# Designing a minibinder against an AsnC-family regulator

How can a small protein supply hydrogen-bond partners to a β-strand while also covering a neighbouring helix that mixes greasy, polar and charged side chains? This site on an AsnC-family transcriptional regulator from Heliobacteriaceae poses that problem to a 66-residue minibinder.

Target sequence, possibly a single domain: MYDAVDCRILQHLQRNGRVTQTELASLVGLSSPAVAERIKKLEEKGVIQGFQARLNPKALDLGLTAFISLRLDHPNSYPQFVEQILGCPYILECHRVTGEDGFLLKIRVKDTVELEQILTTQILSLPGVSHTRTSIALATPKEETVLPLPTEEQSA

Starting binder: GKYLLFVTPRRNGKVTVENQKGDVKEFDTHAEALHYAFRRLGEIIEEYKNTDAIIQLTVNNKPLDQ

Folding the sequences together gives this model.
């Protein structure tokens, strides 16, 4: 799976995706080729899913975050629903959740005008969507992509 | 406070937008009702975004009876 050295590599990568293999090697006490091999294995096993820049939504005029809960009444609509969701770049997350509505979407757009367009053209247009509930994020005190990993003290 | 909007198609072919106080506005089409509701939502967000308000929009796609 992964060991304590792998955890240290992952911690550095999650904090700075631009860290070089040479820098990582120095930080974890390995050679550059040894670090490269470990990263390759972590990718092959699916522990590392990719490398991406993290962008500021406000700098991109994506200042409105909304969560839409919805109910899909017709089971045959599920493949079309998933296809539509996957095709809309403003829908960032789709979760099948417990509760009355069953699905929860995270959406990031400019304003309520764009939110209306997404709701009408991408969500309400799908057969089987009978009920939606929209909640607006008025503030986002925490939004974290970094996953917790054991430290050397905890993993020893 | 709560600031709630409910968009509901009715059996008479109209679509209503109701707020948390029970005030109701009626429209000829679902599209018109949604447009009004989203305009109101934007106004409510701008006015109450720095408060502890609960703000929510509910849209029903089916006529009135649940």

All structures and changes in binding here are predictions, not measurements.

Initially, the binder's fourth strand pairs with the target's backbone at Thr132 and Thr134. Its first helix rests on target Thr112, Leu115, Glu116, Leu119 and Ile136. Every replacement is made in the binder, and each variant is compared with the reference, the best design so far.

## 1. N12D and N61Q

Is the N12D/N61Q variant predicted to hold the target more tightly?

Prediction: Seemingly yes. Binder loop position 12 has no lasting target contact in either form. In another loop, the longer Gln61 keeps Asn61's packing on target Leu124 and Ser130 and its backbone pairing with Ser130. It still hydrogen-bonds to Leu124's backbone, though no longer to Val129's. These contacts do not explain the gain, but both replacements enter the reference.

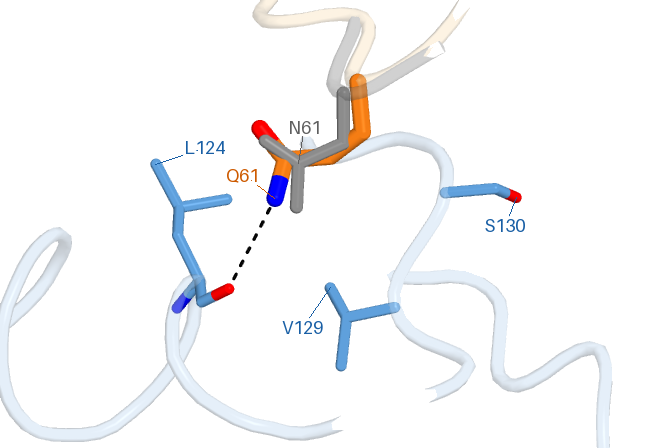
N61Q beside target Leu124, Val129 and Ser130, with the old side chain gray, the new one orange and target residues blue. In every panel, a dashed line is a polar contact in that particular model; some don't hold up in repeat predictions, and the text doesn't count them.

## 2. Q61L

Determine whether the Q61L variant retains, exceeds or falls short of the reference's predicted binding.

Prediction: It falls short. Binder Leu61 packs against target Leu124, Val129 and Ser130 and keeps the backbone pairing, but its hydrocarbon side chain cannot hydrogen-bond to Leu124's backbone. That polar contact seems worth more than extra packing, so Gln61 stays.

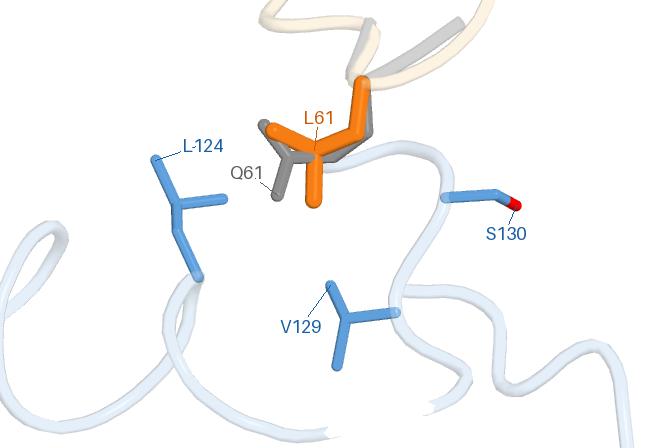
Q61L beside target Leu124, Val129 and Ser130.

## 3. G42M and K49R

Do G42M and K49R give better predicted affinity than the reference has?

Prediction: No, poorer affinity. In the binder's helix, Met42 packs on target Thr112, which glycine only grazes, but neighbouring Leu41 loses its own contact there. Loop residue 49 just brushes target Leu138 either way. Methionine may merely displace a useful contact, although neither replacement is tested alone.

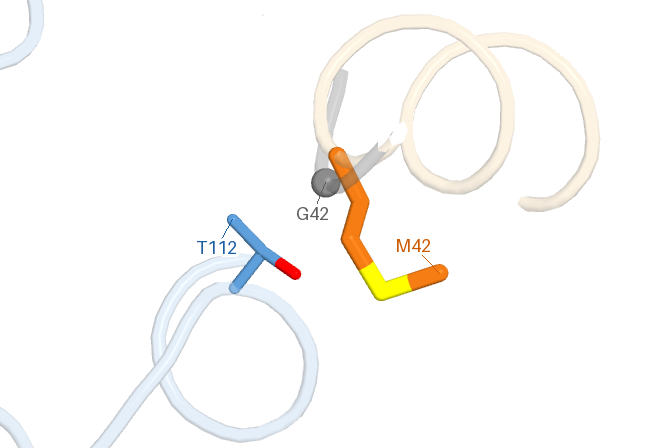
G42M beside target Thr112.

## 4. H35R and I55G

Is the H35R/I55G variant predicted to bind more strongly?

Prediction: No, it appears to bind far more weakly. In the binder's helix, Arg35 turns histidine's hydrogen bond with target Glu116 into a salt bridge. In its strand, Gly55 gives up isoleucine's packing on target Leu138. Binder Ile45 picks up Leu138 and Phe38 gains a hydrogen bond to target Thr112, but Val59 leaves target Leu124. Flexible glycine plausibly loosens the strand, though arginine may share the blame.

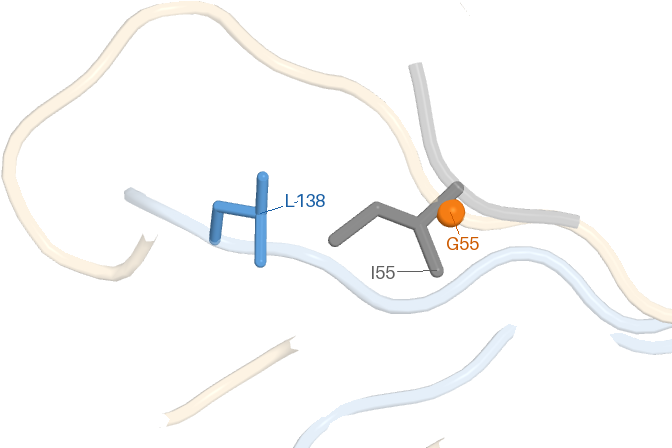
I55G beside target Leu138.

## 5. Y48W, I55R and V59I

Is the Y48W/I55R/V59I variant a poorer predicted binder than the reference?

Prediction: Yes, far poorer. No reliable bound arrangement emerges, so new contacts cannot be read. In the reference, the binder's helix residue Tyr48 has no steady target contact, while Ile55 and Val59 pack on target Leu138 and Leu124. Adding charge at one hydrophobic strand position and bulk at the other may spoil the fit.

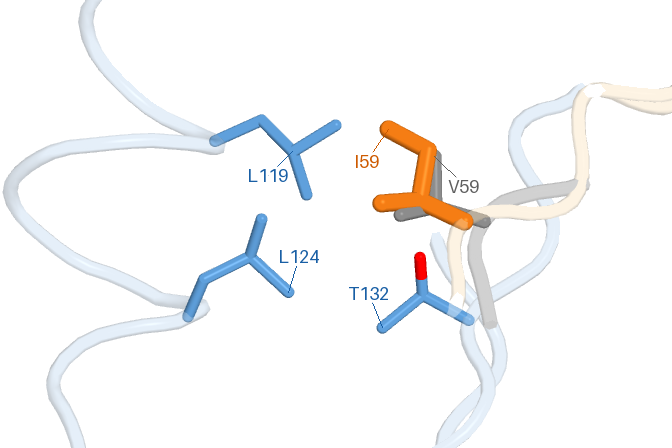
V59I beside target Leu119, Leu124 and Thr132.

## 6. F38D, K49Q and Q61L

Is the F38D/K49Q/Q61L variant expected to hold the target more tightly?

Prediction: Seemingly not; its grip loosens greatly. In the binder's helix, Asp38 loses phenylalanine's packing on target Leu115 and Leu119 and brings negative charge near Glu116, whose backbone hydrogen bond with binder His35 disappears. Gln49 remains peripheral, and Leu61 again lacks its side-chain hydrogen bond. Charge repulsion probably adds to the cost of Q61L, despite a salt bridge gained between binder Lys62 and target Asp73.

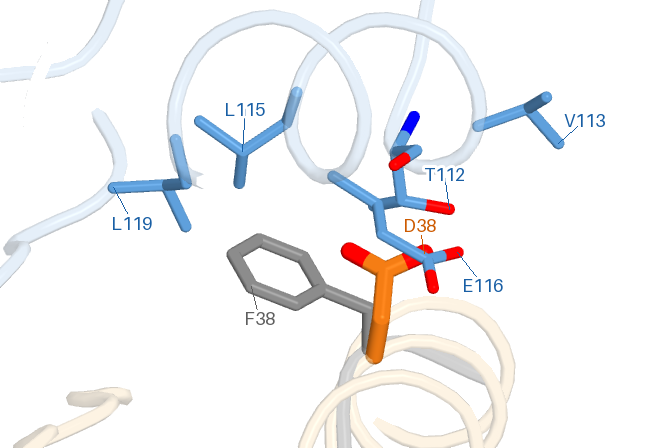
F38D among target Thr112, Val113, Leu115, Glu116 and Leu119.

## 7. F38H

Determine whether the F38H variant retains, exceeds or falls short of the reference's predicted binding.

Prediction: It exceeds it. Binder Phe38 packs on target Thr112, Leu115, Glu116 and Leu119. His38 keeps the packing on Leu115 and Glu116 and forms a hydrogen bond, involving backbone, with Thr112. A smaller, polar ring seems to suit this partly polar surface, and His38 joins the reference.

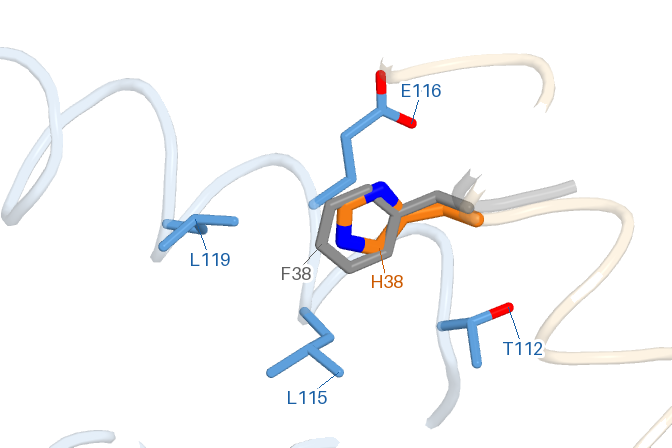
F38H among target Thr112, Leu115, Glu116 and Leu119.

## 8. A53S, Q56F and L57F

Do A53S, Q56F and L57F improve predicted affinity?

Prediction: No, affinity is much poorer. Binder loop residue 53 only skims target Leu138, as before. In the strand, Phe56 loses glutamine's packing on target Arg133 and hydrogen bond to Ser135. Phe57 keeps its backbone pairing with target Thr134 and adds packing there. The lost polar contact or crowding by the rings could be responsible.

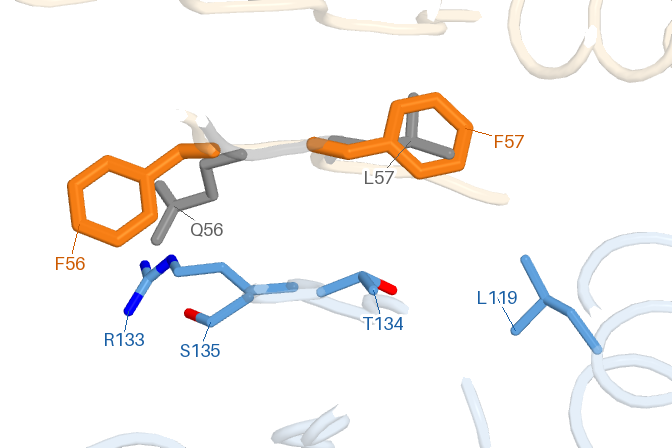
Q56F and L57F beside target Leu119, Arg133, Thr134 and Ser135.

## 9. Y3Q, K21D and T29S

Is the Y3Q/K21D/T29S variant predicted to bind more strongly?

Prediction: Yes, it appears to. Binder position 3, in the first strand, and loop positions 21 and 29 make no steady target contact before or after. Yet binder Ile55 gains backbone pairing and packing with target Ile136. The effect is presumably indirect and cannot be assigned to one replacement. All three are carried forward.

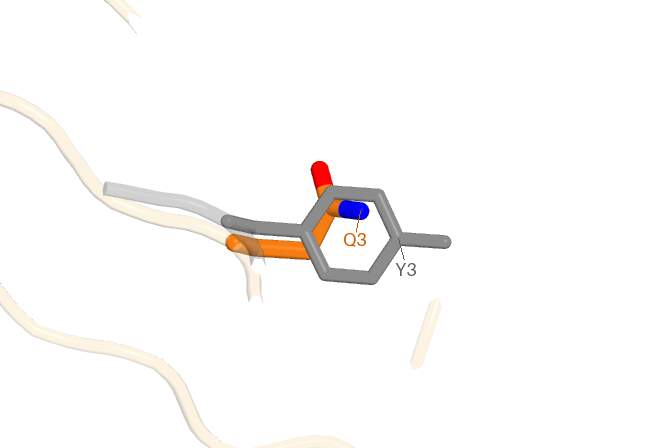
Y3Q, with no target residue close enough to be drawn.

## 10. N60Q

Is the N60Q variant a poorer predicted binder than the reference?

Prediction: Yes, a poorer binder. In the binder's pairing strand, Asn60 hydrogen-bonds to target His131, whereas Gln60 scarcely reaches His131 or Ser130. Binder Ile55 also loses its contacts with target Ile136. The amide chemistry is unchanged, so the extra length probably misplaces it.

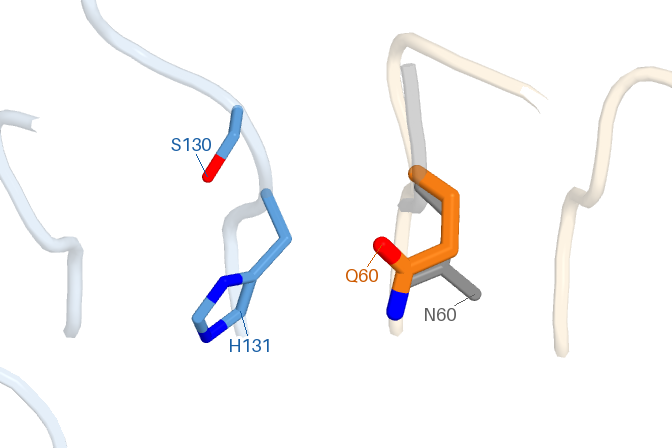
N60Q beside target Ser130 and His131.

## 11. L34M

Is the L34M variant predicted to hold the target more tightly?

Prediction: Seemingly not; its grip stays similar. In the binder's helix, Leu34 packs on target Leu124, while Met34 packs on Leu119 instead. One hydrophobic contact apparently substitutes for another, and the reference keeps leucine.

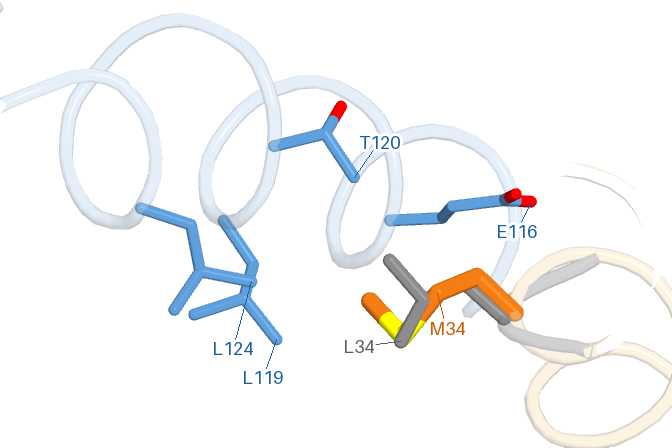
L34M among target Glu116, Leu119, Thr120 and Leu124.

## 12. H30R, N50D and N60Y

Determine whether the H30R/N50D/N60Y variant retains, exceeds or falls short of the reference's predicted binding.

Prediction: It falls short. Binder helix position 30 and loop position 50 remain without steady target contacts. Tyr60 packs on target His131 in place of asparagine's hydrogen bond. Binder Thr58 gains packing on target Arg133, but Ile55 loses its backbone pairing with target Ile136. As with N60Q, the missing bond to His131 is a plausible cause.

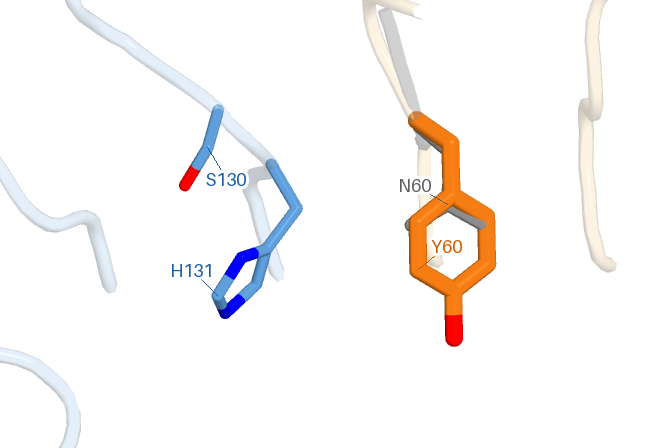
N60Y beside target Ser130 and His131.

## 13. I55L, L57Q and V59I

Do I55L, L57Q and V59I give better predicted affinity than the reference has?

Prediction: No, far poorer affinity. The modelled complex is too uncertain to show contacts. In the reference, these binder residues pair with the target's backbone at Ile136, Thr134 and Thr132, respectively. Their alternating side chains should share one face of the strand, where altered shapes and a polar glutamine may disrupt packing.

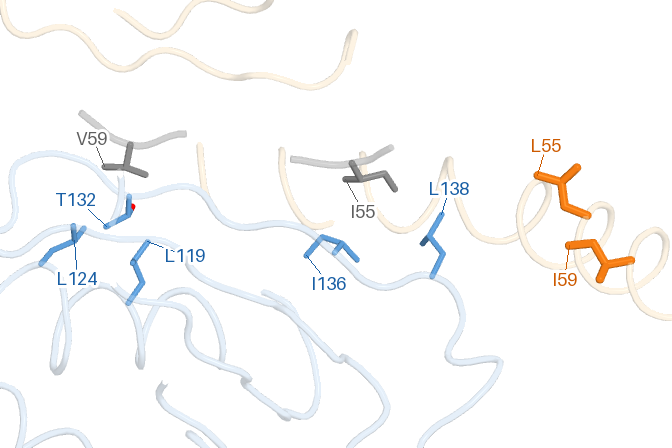
V59I and I55L, laid onto the earlier design's pose, beside target Leu119, Leu124, Thr132, Ile136 and Leu138.

## 14. Q56Y

Is the Q56Y variant predicted to bind more strongly?

Prediction: No, it appears to bind more weakly. Binder Tyr56 packs on target Arg133 and Ser135 as glutamine does, but loses the hydrogen bond to Ser135. Neighbouring Ile55 also lets go of target Ile136. Like phenylalanine earlier, tyrosine seems unable to stand in for the amide.

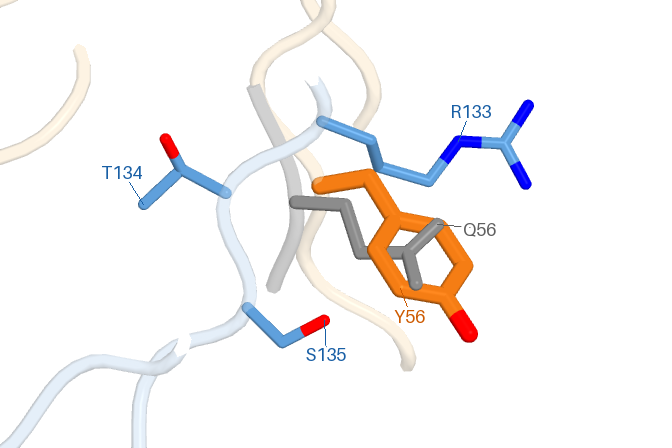
Q56Y beside target Arg133, Thr134 and Ser135.

## 15. K49M

Is the K49M variant a poorer predicted binder than the reference?

Prediction: Yes, a poorer binder. Lysine and uncharged methionine both merely brush target Leu138 from this binder loop, so local contacts do not explain the decline. Binder Ile55 again loses its contacts with target Ile136, which appear easily disturbed.

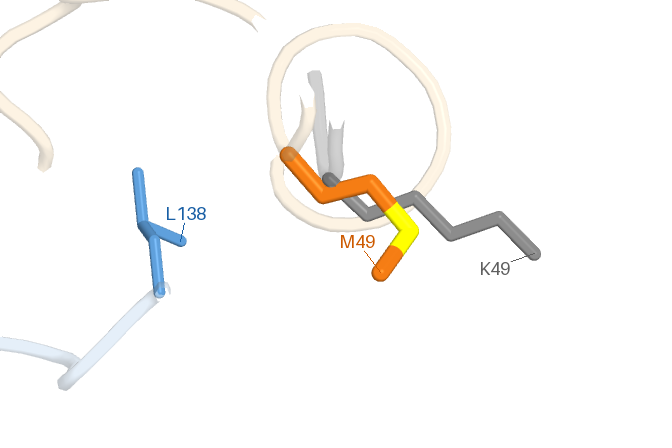
K49M beside target Leu138.

## 16. H38R and Q56Y

Is the H38R/Q56Y variant expected to hold the target more tightly?

Prediction: Seemingly not; its grip loosens greatly. Binder Arg38 forms a salt bridge with target Glu116 and packs on Thr112 and Val113, but gives up histidine's hydrogen bond to Thr112 and packing on Leu115. Binder His35 loses its backbone hydrogen bond with Glu116, and Tyr56 repeats its earlier losses. The drop exceeds that of Q56Y alone, suggesting that arginine fits poorly despite its complementary charge.

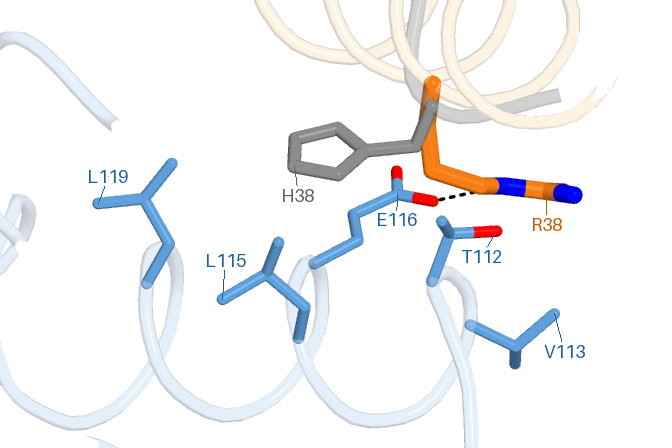
H38R among target Thr112, Val113, Leu115, Glu116 and Leu119.

## 17. H30Q and N50D

Determine whether the H30Q/N50D variant retains, exceeds or falls short of the reference's predicted binding.

Prediction: It retains it. Neither original binder residue has a steady target contact. Gln30 just grazes target Leu124, and Asp50 finds no partner. These peripheral replacements seem tolerated, and the reference is unchanged.

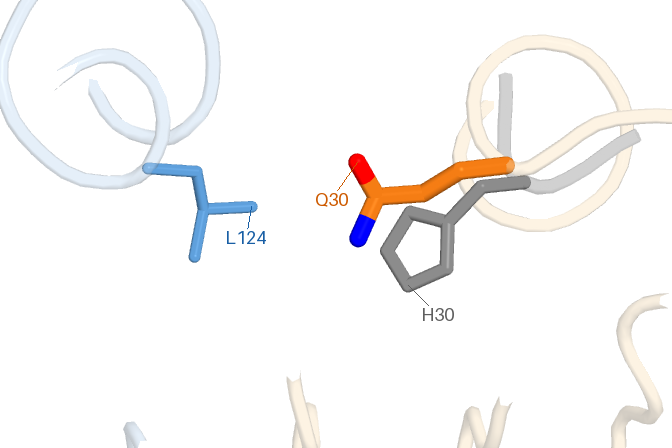
H30Q beside target Leu124.

## 18. L57D

Does L57D improve predicted affinity?

Prediction: No, affinity is far poorer. The variant has no dependable bound position. Binder Leu57 pairs with target Thr134 through its backbone, but the side chain evidently matters too. Aspartate is a poor strand former and costly to bury, so it may destabilize the strand that presents this backbone.

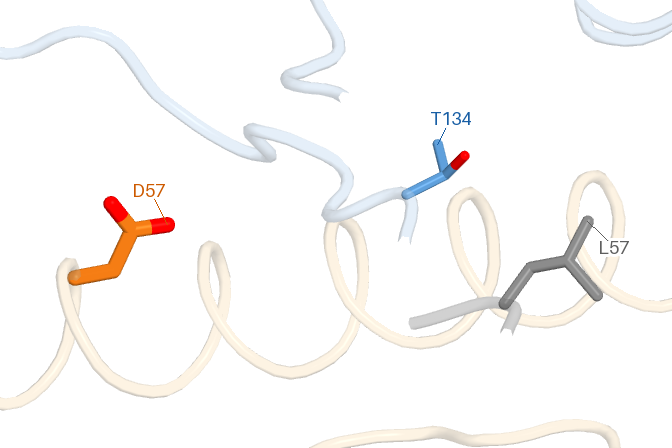
L57D, laid onto the earlier design's pose, beside target Thr134.

## What this target wants from a binder

The best design is variant 9, carrying Y3Q, N12D, K21D, T29S, F38H and N61Q. It is predicted to bind far better than the starting design, with a confidently modelled interface.

Final binder: GKQLLFVTPRRDGKVTVENQDGDVKEFDSHAEALHYAHRRLGEIIEEYKNTDAIIQLTVNQKPLDQ

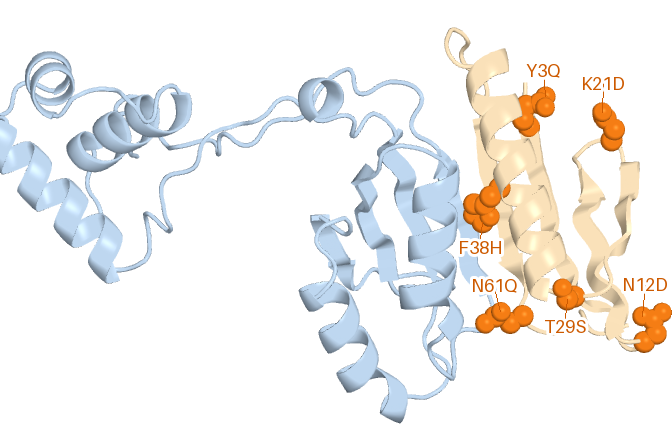
The final complex, with the target pale blue, the binder pale orange and side chains that differ from the start as orange spheres.

The predictions favor an intact pairing strand, with hydrophobic binder Ile55, Leu57 and Val59 opposite target Ile136, Thr134 and Thr132. Every variant altering these positions fares much worse, although only L57D is tested alone. Alongside them, the predictions favor amides of suitable length: binder Gln56 for target Ser135, Asn60 for His131 and Gln61 for the backbone of Leu124 and Val129.

On the binder's helix, they favor the compact, polar His38 against target Thr112, Leu115 and Glu116. Binder His35 also bonds to Glu116, while Leu41 and Ile45 cover target Ile136, and position 34 accepts leucine or methionine.

They disfavor charge at binder position 57, probably either charge at 38, methionine at 49, and trading the amides' hydrogen bonds for bulk. An added salt bridge or packing contact does not by itself signal better predicted binding.